Engineer: What is the target, and where is the site?

Analyst: It is an adhesin from Enterobacterales, possibly a single domain. The site spans loops, strands and a helical stretch. Every structure and binding outcome here is computed, not measured.

Engineer: The target sequence is: MLAGIILPGKKVPNVSTGIISESVAFSTKQLDKKFKHAADFDVTTTRKNGDTIAEYQTAIKSHLDNKTTYEHGTYLLVPESKVFFNPQTNNVVVVDKSGNFVSGWKLDPQTKQYENFINNGTLR

The starting nanobody is: QVQLVESGGGLVRTGGSLRLSCAASGSDLAFLIIKWYRQAPGLQREWIATIYAGGTTSYASSVEGRFTGSRENEETVYLYLNNLEPEDTAVYYCEVFDLRVRKSYWGQGTQVTVSS

Numbering runs sequentially along each chain, without an antibody scheme. Each round changes the nanobody and is compared with the incumbent, the best design so far. Should G to L at position 54 be considered a gain-of-binding variant?

Analyst: No, predicted binding drops sharply. G54, in CDR2, makes a backbone-to-backbone hydrogen bond with target P87. The leucine variant has no reliable placement, perhaps because its bulk crowds that close approach.

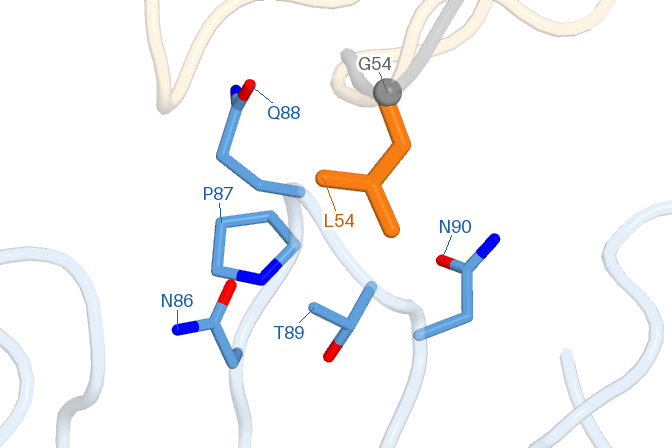
G to L at position 54, overlaid on the earlier pose near target P87 and Q88, with the old side chain gray, the new orange and target residues blue. Throughout, dashed lines are the polar contacts of just the one model drawn; the discussion ignores those that don't recur across predictions.

Engineer: What happens to binding with G to M at position 54?

Analyst: It likely falls steeply. Methionine is more flexible than leucine, but the model cannot dock it convincingly either. A large greasy group may not suit the spot beside target P87.

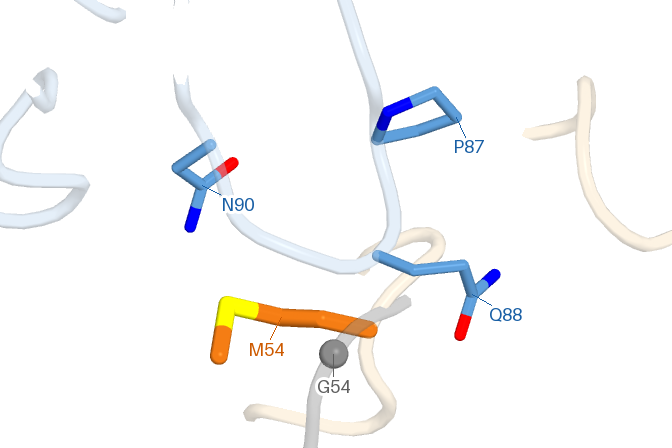
G to M at position 54, near target P87, Q88 and N90.

Engineer: Suppose someone swaps F to S at position 97. Is that an upgrade?

Analyst: No, a large predicted downgrade. F97, in CDR3, rests against target I118. Small, polar serine presumably cannot replace that hydrophobic contact, and the pose becomes uncertain.

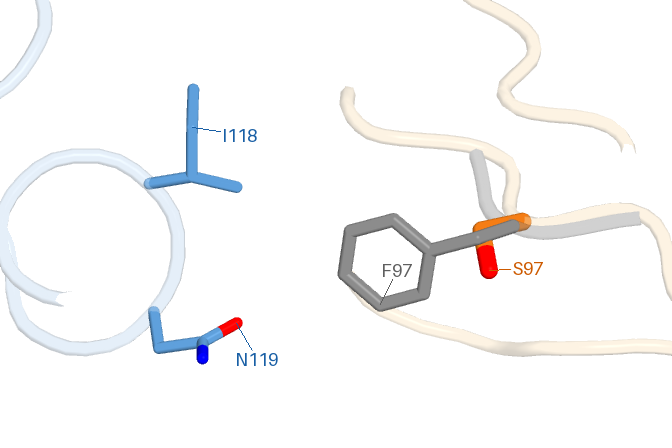
F to S at position 97, overlaid on the earlier pose near target I118 and N119.

Engineer: Can G to K at position 54 be regarded as beneficial?

Analyst: No, it is predicted to be very detrimental, with no dependable pose. Lysine is charged where leucine and methionine are oily, so size may be their shared problem.

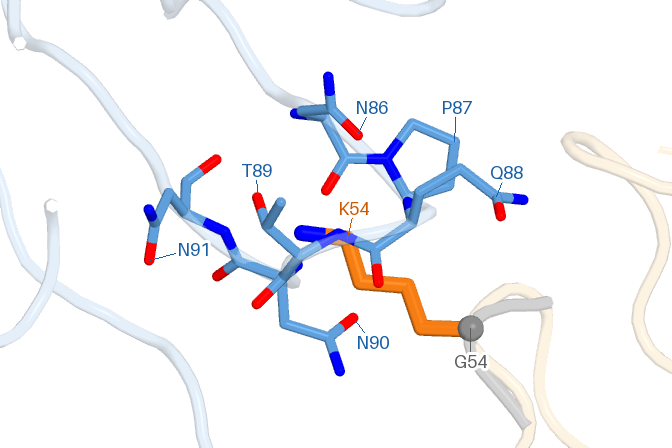
G to K at position 54, overlaid on the earlier pose near target P87 and Q88.

Engineer: Report the expected outcome of F to Q at position 31.

Analyst: Likely badly impaired. F31, in CDR1, lies against target T68, Y70 and P87, surfaces well suited to an aromatic ring. Glutamine offers a polar amide instead, and no clear binding mode emerges.

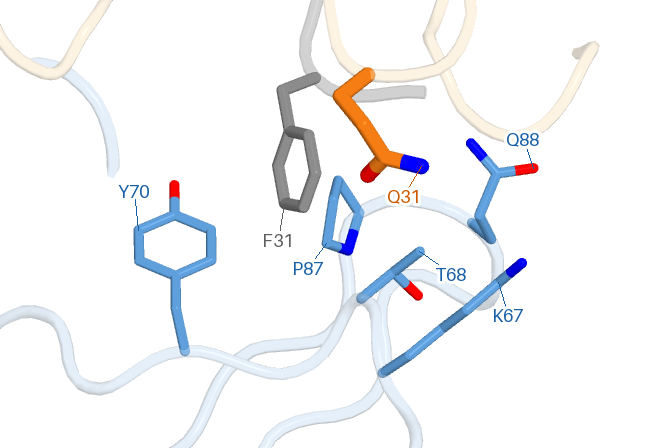
F to Q at position 31, overlaid on the earlier pose near target T68, Y70 and P87.

Engineer: Would S to H at position 58 hurt the grip?

Analyst: No, predicted binding holds about steady. S58, in CDR2, only grazes target Q110, while histidine leans on it and forms a hydrogen bond. An exposed bond may gain little over bonding to water. The starting design remains the incumbent.

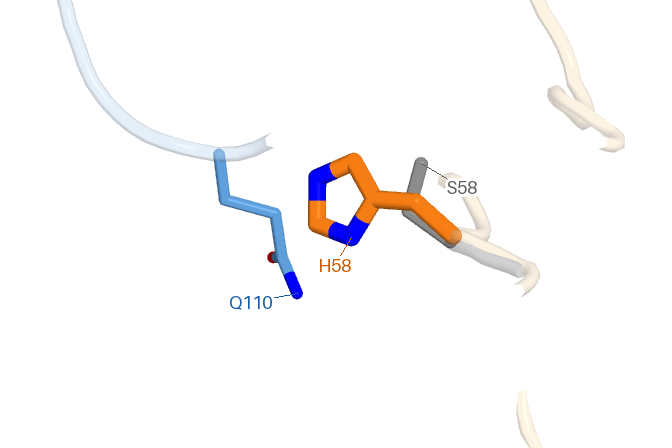
S to H at position 58, beside target Q110.

Engineer: Does F to Q at position 31 with R to E at position 102 gain binding?

Analyst: No, the predicted loss is large, with no trustworthy pose. R102, in CDR3, touches target H72 in the incumbent, and glutamate reverses its charge. Since Q31 alone fares badly, glutamate's own effect is unknown.

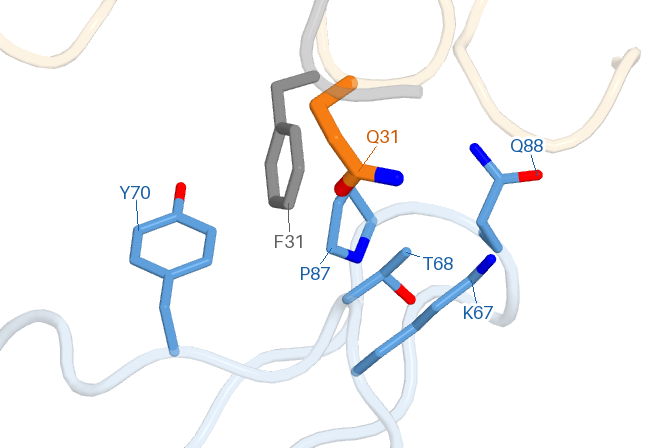
F to Q at position 31, overlaid on the earlier pose near target T68, Y70 and P87.

Engineer: What happens with Y to L at position 52 plus F to W at position 97?

Analyst: Binding likely goes up, and this becomes the incumbent. In CDR2, L52 keeps tyrosine's contact with target P109 but loses Y114. The larger W97 meets target N119, where phenylalanine meets I118. The nanobody's R102 also gains a hydrogen bond to the target's H72 backbone. This round cannot credit either substitution alone.

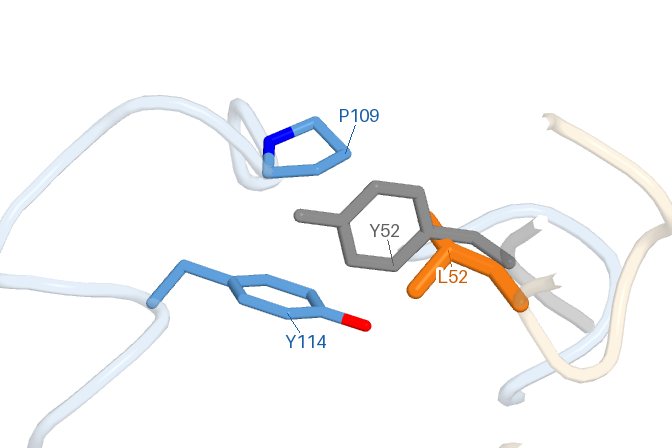
Y to L at position 52, near target P109 and Y114.

Engineer: Suppose we swap R to L at position 100. Is that an upgrade?

Analyst: No, a major predicted downgrade, with the docking unresolved. R100, in CDR3, lies along target Y70. Arginine's long, flat-tipped cation suits an aromatic ring, and leucine may lack the reach or charge.

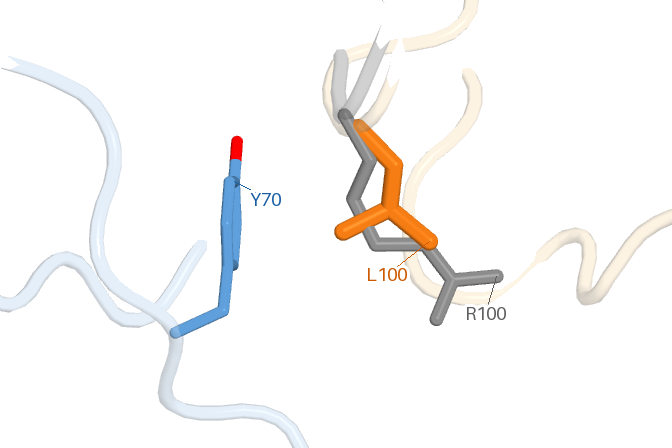
R to L at position 100, overlaid on the earlier pose near target Y70.

Engineer: Is F to L at position 31 beneficial?

Analyst: No, it is strongly detrimental in the prediction, which finds no settled pose. Leucine stays hydrophobic, so covering target T68, Y70 and P87 seems to require the ring's size or flatness too.

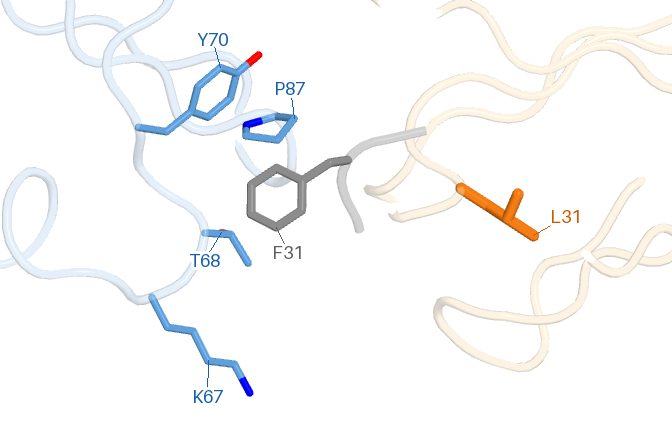
F to L at position 31, overlaid on the earlier pose near target T68, Y70 and P87.

Engineer: Report the expected outcome of A to G at position 30 with R to F at position 102.

Analyst: Likely severely impaired, with no credible placement. A30, in CDR1, bonds through its backbone to target Q88, and glycine may loosen that loop. Phenylalanine cannot reproduce R102's side-chain bond to target H72, and may also lose its contact with N120. Either substitution could be responsible.

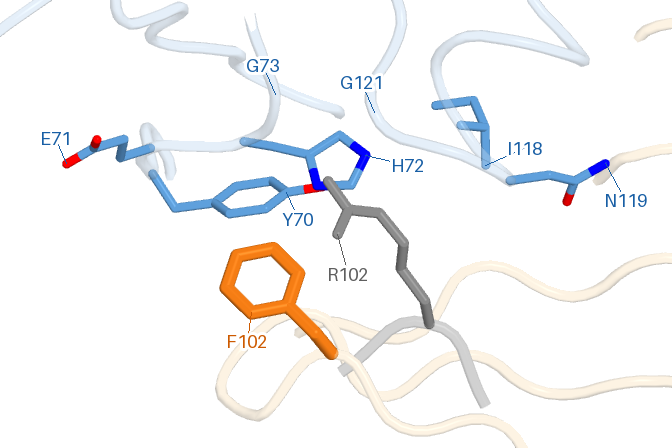
R to F at position 102, near target Y70, H72 and N119.

Engineer: Would L to H at position 52 with R to H at position 102 hurt the grip?

Analyst: Yes, predicted binding weakens greatly and the pose is in doubt. H52 puts a polar ring where leucine meets target P109, while H102 may be too short to reach the target's H72 backbone. Their effects cannot be separated.

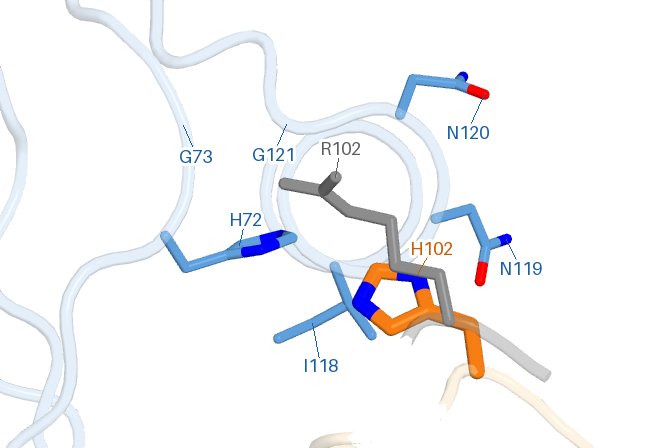
R to H at position 102, near target H72 and N120.

Engineer: Should F to N at position 31 be considered a gain-of-binding variant?

Analyst: No, it loses heavily in the model and has no convincing pose. Like glutamine and leucine, asparagine lacks the broad ring that appears to bridge target T68, Y70 and P87.

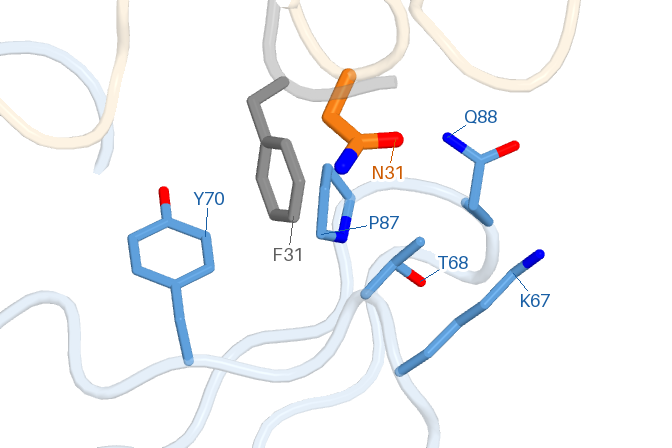
F to N at position 31, overlaid on the earlier pose near target T68, Y70 and P87.

Engineer: What happens with G to N at position 54?

Analyst: Binding likely rises, making this the incumbent. In place of glycine's bond to target P87, asparagine nestles against target Q88 and hydrogen-bonds to its backbone. A compact amide seems to suit this loop, although the earlier substitutions here lack L52 and W97, which limits the comparison.

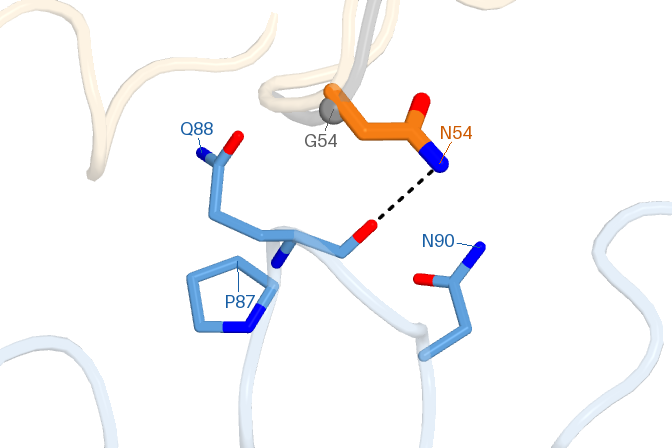
G to N at position 54, near target P87, Q88 and N90.

Engineer: Suppose someone swaps N to T at position 54. Is that an upgrade?

Analyst: No, a steep predicted downgrade, without a reliable pose. Threonine is also small and polar, but branches next to the backbone. It may miss the bond to target Q88 or resist a turn shape that glycine and asparagine adopt easily.

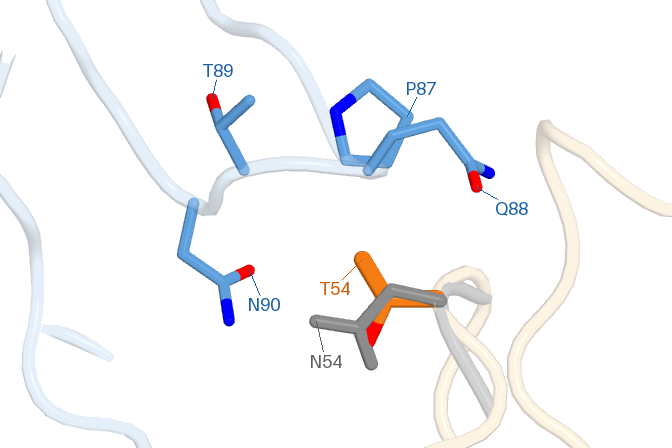
N to T at position 54, overlaid on the earlier pose near target P87 and Q88.

Engineer: Can L to Y at position 52 be regarded as beneficial?

Analyst: Yes, it is predicted to help, and it joins the incumbent. The restored tyrosine keeps target P109 and regains Y114, which leucine does not reach. This suggests that W97 drives the earlier paired gain, though N54 is now present too.

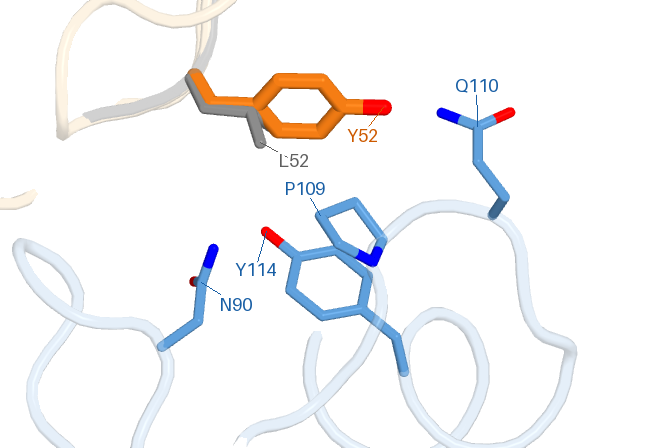
L to Y at position 52, near target P109 and Y114.

Engineer: Report the expected outcome of A to H at position 30.

Analyst: Likely comparable, so alanine stays. Histidine keeps the backbone bond to target Q88 and adds contact with T68 and Q88. Those additions do not explain the unchanged result.

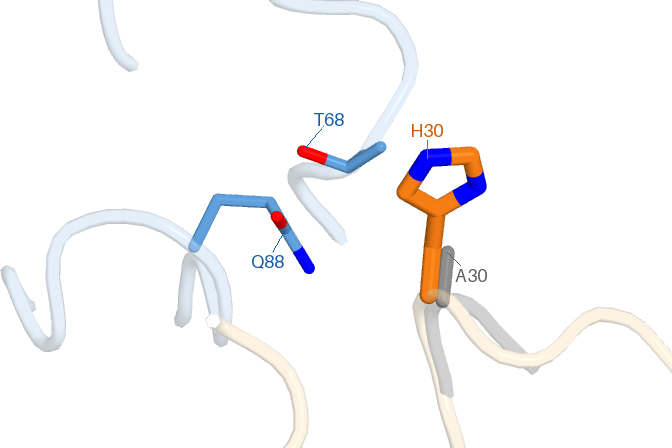
A to H at position 30, near target T68 and Q88.

Engineer: Which design is best overall?

Analyst: The one carrying G to N at position 54 and F to W at position 97, with Y52 restored. It has a confidently modelled interface and far better predicted binding than the start.

Its sequence is: QVQLVESGGGLVRTGGSLRLSCAASGSDLAFLIIKWYRQAPGLQREWIATIYANGTTSYASSVEGRFTGSRENEETVYLYLNNLEPEDTAVYYCEVWDLRVRKSYWGQGTQVTVSS

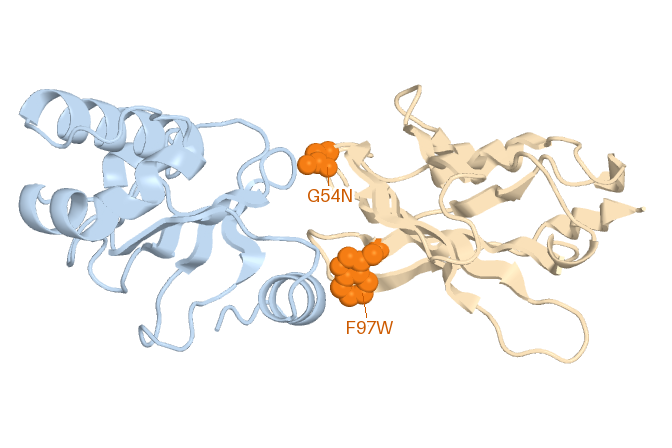
The final complex, with the target pale blue, the nanobody pale orange and side chains that differ from the start as orange spheres.

Engineer: What does this target want from a binder?

Analyst: The predictions favor aromatic rings at three nanobody positions: F31 over target T68, Y70 and P87; Y52 against P109 and Y114; and W97 against I118 and N119, with a hydrogen bond to the I118 backbone. Hydrophobic L99 covers target F85, P87 and I118, though no round varies it.

They also favor hydrogen bonds to target Q88, from the backbones of A30 and A53 and from a compact asparagine at 54. Arginine suits position 100, beside target Y70, and probably 102, at the target's H72 backbone, although 102 only changes in pairs.

The predictions argue against losing the ring at 31 or 97, leucine at 100, and long or branched side chains at 54. Histidine at 30 or 58 adds contacts without an expected gain in binding.